Target, a phage protein: MERWGVGRMMQTYKVSLCIKFLVSKCDYKIKKHYFVQSINEEEAKNMALKLTRKKPPFKTASIEVEKVEVVV

Starting antibody Fv, numbered sequentially along each chain: VH: EVKLLESGPGLVAPSESLSITCTISGFSLTSNDISWIRQPPGKGLEWLGVIDFDGDTTFNSLFKSRLSITRDNSKSQVFLEMDSLQTDDTAMYYCAKGKENVWGMYWGQGTSVTVSS VL: EIVMTQSPKFMSTSIGDRVNITCKATQNIYFAVTWYQQKPGQSPQALIFLRSTRATGVPARFTGSGSGTDFTLTINNVKSEDLADYFCLQNWDYPLTFGSGTKLEIK

Computed backbone of the complex, before any changes:
Amino acid sequence: MERWGVGRMMQTYKVSLCIKFLVSKCDYKIKKHYFVQSINEEEAKNMALKLTRKKPPFKTASIEVEKVEVVV
Amino acid sequence: EVKLLESGPGLVAPSESLSITCTISGFSLTSNDISWIRQPPGKGLEWLGVIDFDGDTTFNSLFKSRLSITRDNSKSQVFLEMDSLQTDDTAMYYCAKGKENVWGMYWGQGTSVTVSS
Amino acid sequence: EIVMTQSPKFMSTSIGDRVNITCKATQNIYFAVTWYQQKPGQSPQALIFLRSTRATGVPARFTGSGSGTDFTLTINNVKSEDLADYFCLQNWDYPLTFGSGTKLEIK
């Protein structure tokens, strides 16, 4: 049953992250992108951050959300 | 202050199950991953699996059909269950803190498990 | 899953020598390698994490290096207390995987 005008619609968000590490006093940066289905931007950010934190080296890293875009 | 202590049965008969408890202190299971690792006598280390901060598990594919990892956050305990043990499952079994913000790994002292008649 | 190929399996060396132990990963793991030392009868202890960062209390004669897929643990000026097994570990992704180990003997 499709829901018209009832509740929120799921959208695909592209969440772009910058992950920073300090290794031997040098900063390292890794860029990652996630495509997530979510009802809003805030939840999409939280999903991407959680997925990133599940990976072992990223658990202690500084993670910044650079951009969140709705993908058509 | 971070401590992990394994407690297991010592001796297990072939075809029976192994149950080992890892009791932790000095950190929270809801903020840390716990891995299980074993080392057969005179051999290298084998990573068995992990329970992460969310309680999600990942297993080494060679052992996946026989392993279960669970936890009780209120008791600060993580449990390893392994079914259908054979003599080549004889090993020292370790739990280890997998979160990298504390130098990657704190290891327990290990518990010896011998599979024999 | 990421396979770590460690070599050599066995090395016999003299006090004062320089020793290199290598691990090769089947994919780019950037810097996510940890080197462990395991002395007889003891649990493994970390020497080098994140490719090149020494753990607290580890002598400067232990160094880690490498790139992407190829990593090296170097022991300079080998001492008698360095008699141990050495293992690499990748911690880039689950399942975590170890190298097969290197047994270092001192003549």

All structures and outcomes here are computed rather than measured, with each effect resting on how a structure prediction model scores the interface.

VL Y94, in CDR-L3 of the starting design, rests against target P56. What does the replacement VL Y94→S do?

Result: Predicted binding is weaker, and the mutant cannot be placed on the target with confidence. Serine probably offers nothing to make up for the ring that lay against the proline. The starting design remains the reference, the best design so far, from which each mutant is made and against which it is judged.

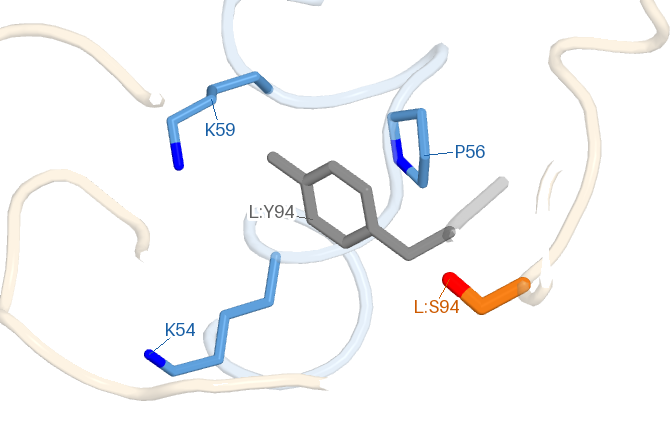
VL Y94→S with target K54, P56 and K59, showing the old side chain in gray, the new one in orange and target residues in blue. Dashes in these pictures mark polar contacts in a single prediction; a bond that most other predictions lack is treated as absent in the text.

VL W92, in CDR-L3, lies against target I30, K55, P57 and F58. How does VL W92→Q fare?

Result: The score is about the same. Glutamine keeps only the F58 contact. Elsewhere, VH F53 takes over from VH D33 in packing against target K59, VL D93 settles against target K55, and VH D54 loses its salt bridge to target K50. These shifts may balance out.

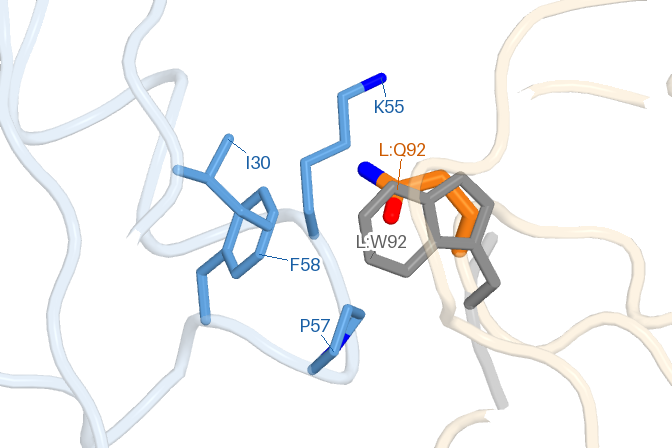
VL W92→Q with target I30, K55, P57 and F58.

VL S52, in CDR-L2, only grazes target V23. What follows from VL S52→Y?

Result: Predicted binding is essentially unchanged. Tyrosine merely brushes target S24, and the salt bridge from VH D54 to target K50 disappears. The larger ring seems to find little surface to cover.

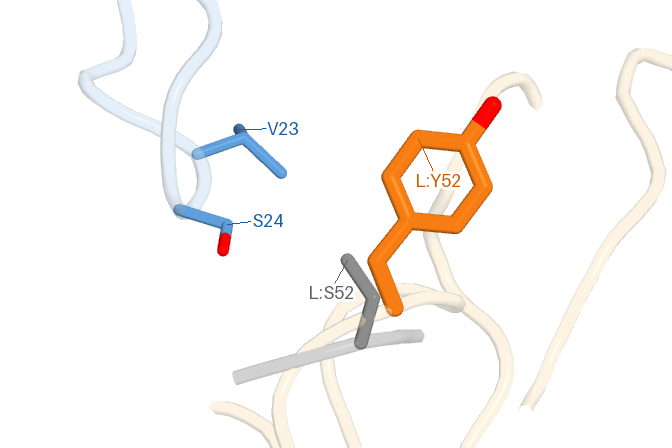
VL S52→Y beside target V23 and S24.

VH F53, in CDR-H2, makes glancing contact with target R53 and K59. What is the effect of VH F53→W?

Result: The mutant is level with the reference. Tryptophan leans on target K59, and VH D52 gains a salt bridge to that lysine, while VH D54 loses its own to target K50. This looks like an even trade.

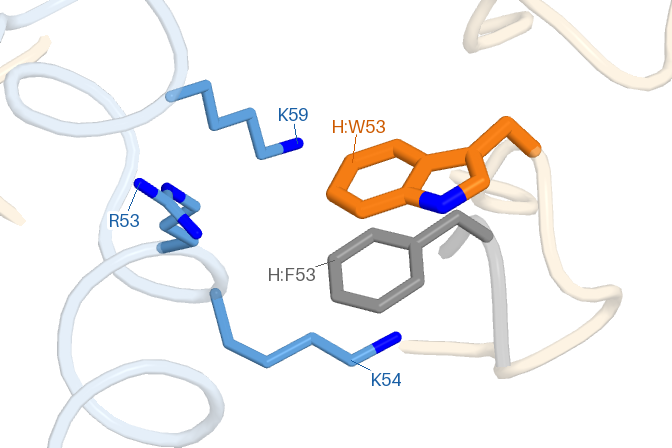
VH F53→W with target R53, K54 and K59.

VH K99, in CDR-H3, has no consistent partner on the target. Does VH K99→R matter?

Result: There is no clear predicted gain or loss. Arginine keeps the positive charge and only just reaches target T60, probably too lightly to count. VH D52 switches its salt bridge from target K54 to K59, VH D33 stops packing against K59, and VH D54 parts from target K50.

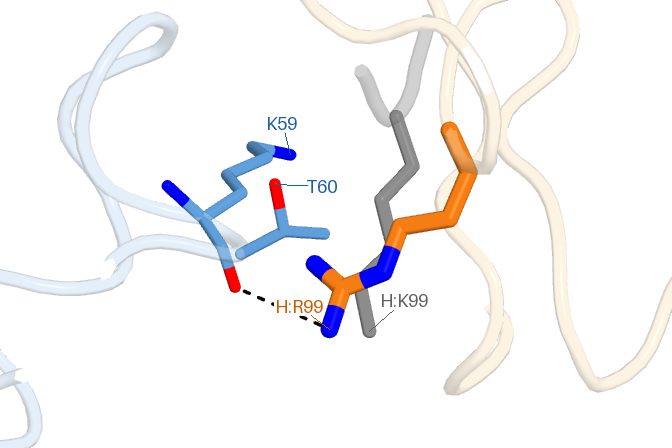
VH K99→R near target K59 and T60.

VL A32, in CDR-L1, is in faint contact with target P57. What happens with VL A32→I?

Result: Predicted binding is stronger, and this mutant becomes the reference. Isoleucine fits against target F21, I30 and P57, so its branched side chain likely fills a hydrophobic space that alanine leaves open. VL F31 also meets target K29, and VH D52 pairs with target K59, although the VH D54 bridge to target K50 is lost.

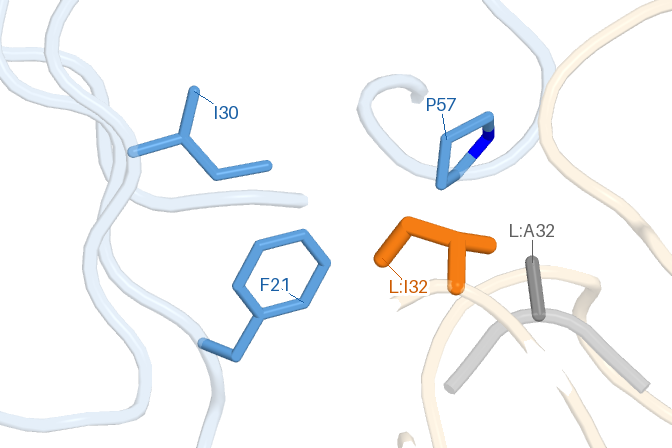
VL A32→I with target F21, I30 and P57.

VL Y94 now sits against target P56 and hydrogen-bonds to target K59. How does VL Y94→D compare?

Result: It scores about the same, so tyrosine stays. The binder shifts, and aspartate forms a salt bridge with target K55. New hydrogen bonds link VL Y30, N91 and W92 to target K31, K55 and K32, respectively, while some contacts with target F21, K29 and K59 go. The new polar contacts may compensate for the missing ring in a way that serine cannot.

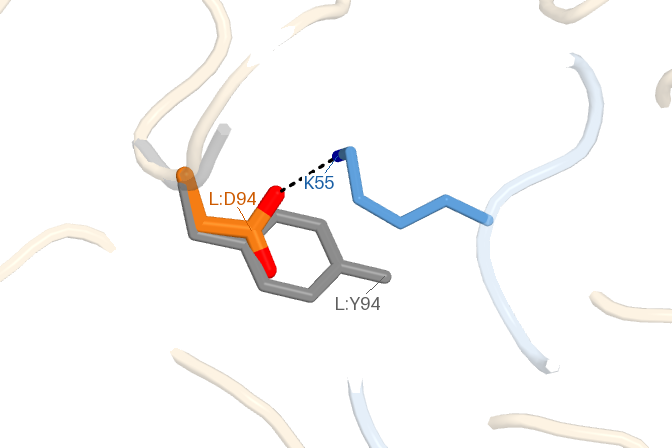
VL Y94→D with target K55, the old binder overlaid on the new pose.

VL Y30, in CDR-L1, presses against target I30. What comes of VL Y30→R?

Result: Predicted binding hardly moves. Arginine only skims I30, and packing is lost between VL F31 and target K29, VL I32 and target I30, and VL W92 and target K55. The contacts do not explain why these losses are tolerated.

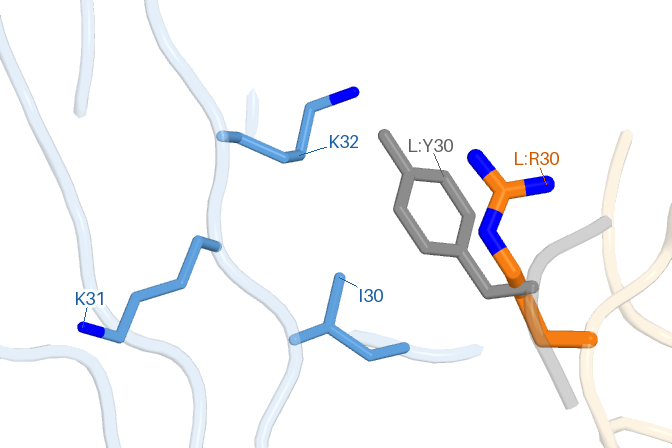
VL Y30→R with target I30, K31 and K32.

VL F49 is a framework residue without lasting contact with the target. What does VL F49→V bring?

Result: The mutant is neither superior nor inferior by the score. Valine grazes target V23, and VH K99 comes to rest against target T60. The position seems too peripheral for this change in size to matter.

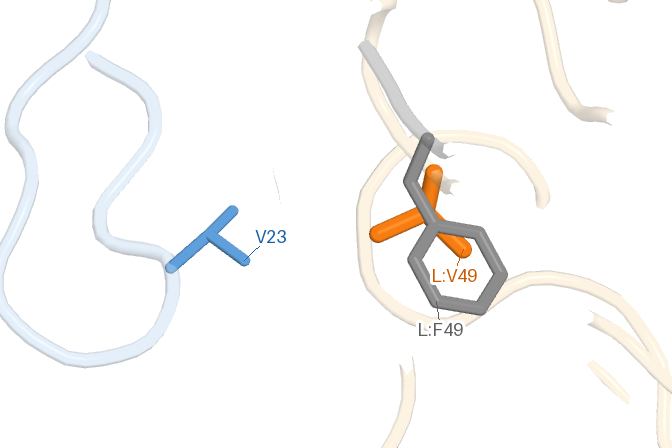
VL F49→V near target V23.

VL N91, in CDR-L3, lightly brushes target P56 and P57. How does the score respond to VL N91→D?

Result: It holds steady. Aspartate makes the same faint contacts, and the backbone of VL W92 gains a hydrogen bond to target K55. The added charge forms no salt bridge, which may be why it has little effect.

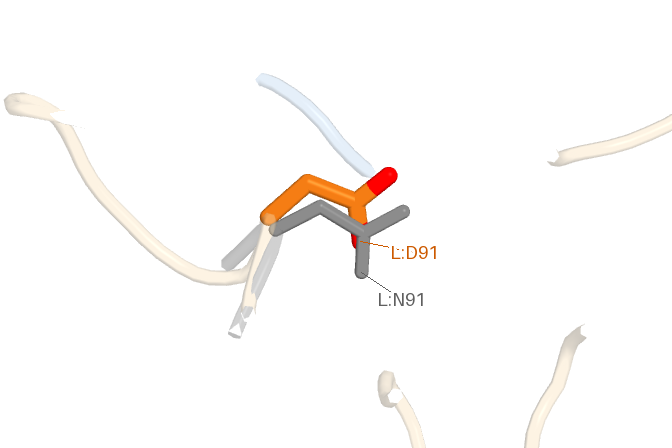
VL N91→D, with no target residue near enough to be shown.

VH D52, in CDR-H2, forms a salt bridge with target K59. What does lengthening it by VH D52→E do?

Result: Predicted binding is comparable to that of the reference. Glutamate keeps the bridge and also lies along K59. VH D54 gains a bridge to this lysine as VH D33 loses one, and VH K99 meets target T60. The acidic residues around K59 appear able to stand in for one another.

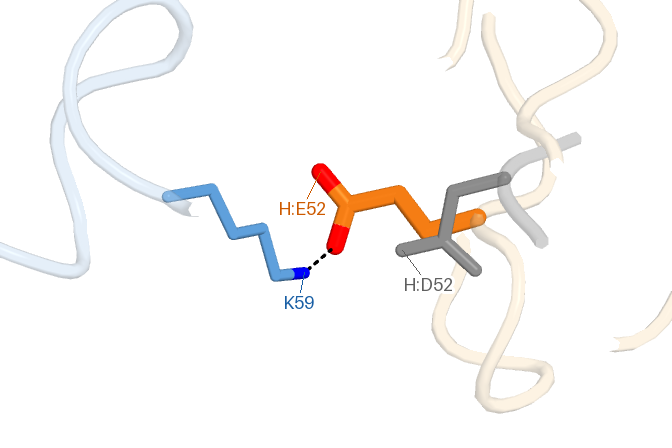
VH D52→E with target K59.

VL W92 still covers target I30, K55, P57 and F58. What is the outcome of VL W92→D?

Result: The score is little changed. Aspartate exchanges that packing for salt bridges to target K32 and K55, so charge pairing plausibly offsets the lost ring. VL Y30 also reaches K32, and VH D54 and D56 replace VH D33 at target K59. VL I32 leaves target F21, and VL S52 loses a hydrogen bond to target Y28.

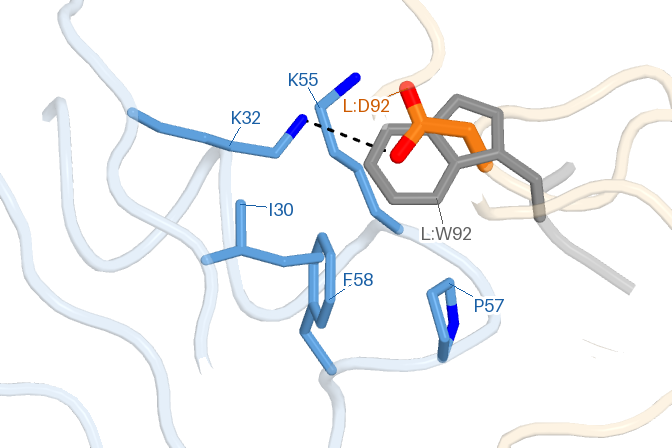
VL W92→D with target I30, K32, K55, P57 and F58.

VL F31, in CDR-L1, nestles against the target strand residues F21, Y28, K29 and I30. How does VL F31→Y turn out?

Result: It is superior by the score and joins VL I32 in the reference. The ring stays against F21, Y28 and I30, and the residue now hydrogen-bonds to the backbone of K29. The added hydroxyl is the likely source of the predicted gain, supplying a polar anchor while preserving the aromatic fit. Elsewhere, VH V102 meets target V23, VH D54 and D56 take over target K59 from VH D33, and VL I32 and S52 lose contact with target F21 and Y28, respectively.

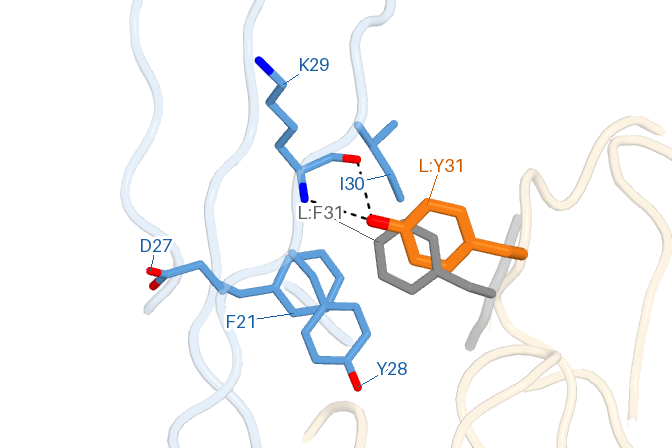
VL F31→Y with target F21, D27, Y28, K29 and I30.

VL T53, in CDR-L2, hydrogen-bonds to target Y28. What is the effect of VL T53→R?

Result: This is a predicted gain, and the replacement is carried forward. Arginine keeps the bond to Y28, adds hydrogen bonds to the backbone of target V23 and S24, and lies against target C26. Its length and hydrogen-bond donors probably let it engage backbone that threonine cannot reach. VH W103 also settles on V23, while VH E100 loses its contacts with target P57, K59 and T60.

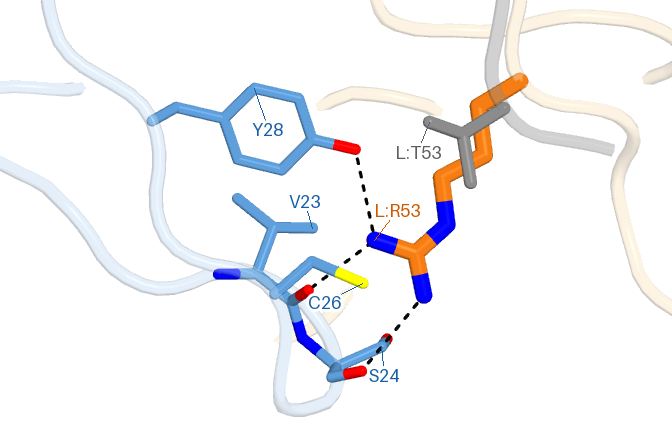
VL T53→R with target V23, S24, C26 and Y28.

VH D33, in CDR-H1, pairs with target K59 in the starting design but has no stable partner in the current reference. What does the charge reversal VH D33→K do?

Result: Predicted binding stays much the same, and aspartate is retained. Lysine makes only slight contact with target P56. The reversal is presumably tolerated because VH D52, D54 and D56 now hold K59.

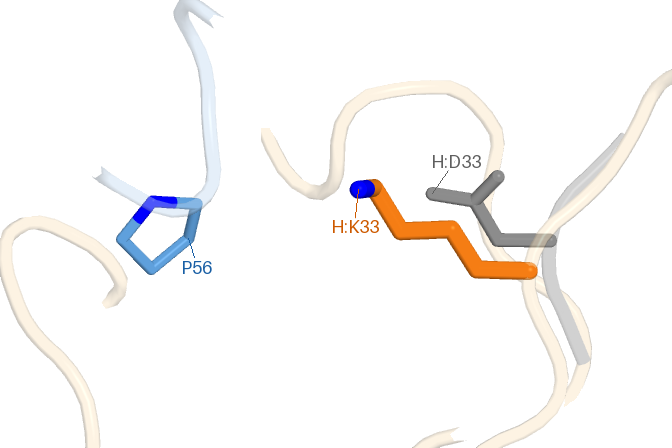
VH D33→K near target P56.

VL Y94 continues to rest on target P56. How does VL Y94→S fare in a reference that carries VL I32, Y31 and R53?

Result: The predicted loss is large, and tyrosine stays. Serine scarcely reaches P56. It seems to give up the ring's packing without the compensating salt bridge that aspartate makes, and the replacements elsewhere do not cover the deficit.

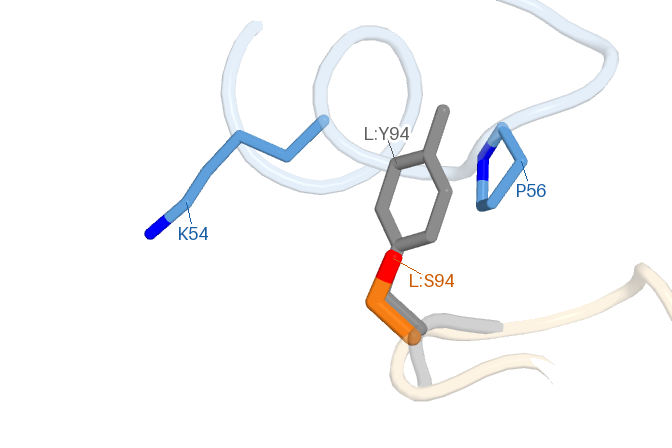
VL Y94→S with target K54 and P56.

The best design overall combines VL A32→I, VL F31→Y and VL T53→R. Its predicted binding is far stronger than that of the starting design, though confidence in the modelled interface is moderate.

Final sequences: VH: EVKLLESGPGLVAPSESLSITCTISGFSLTSNDISWIRQPPGKGLEWLGVIDFDGDTTFNSLFKSRLSITRDNSKSQVFLEMDSLQTDDTAMYYCAKGKENVWGMYWGQGTSVTVSS VL: EIVMTQSPKFMSTSIGDRVNITCKATQNIYYIVTWYQQKPGQSPQALIFLRSRRATGVPARFTGSGSGTDFTLTINNVKSEDLADYFCLQNWDYPLTFGSGTKLEIK

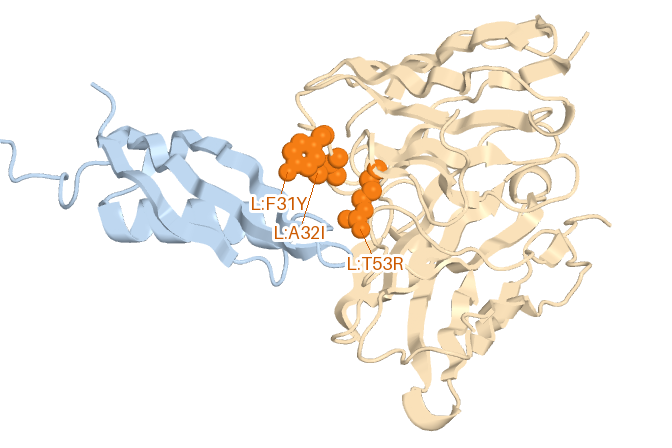
The final complex, with the target in pale blue, the binder in pale orange and the side chains that differ from the start as orange spheres.

Against this target, the predictions favor a light chain that covers the patch around target F21, Y28 and I30 and hydrogen-bonds to nearby backbone. That means a branched hydrophobic residue such as isoleucine at VL 32, the ring and hydroxyl of tyrosine at VL 31, and a long donor such as arginine at VL 53, reaching target V23 and S24. They also favor keeping tyrosine at VL 94 against target P56. Acidic side chains meet the target's lysines in the model, VL D93 at K55 and VH D52, D54 and D56 at K59, although adding acids in CDR-L3 brings no predicted gain.

VL 92 tolerates glutamine or aspartate despite the broad contacts of its tryptophan, and extra bulk at VL 52 or VH 53 makes little difference. The replacement to avoid is serine at VL 94, which appears to surrender the proline contact and put nothing in its place.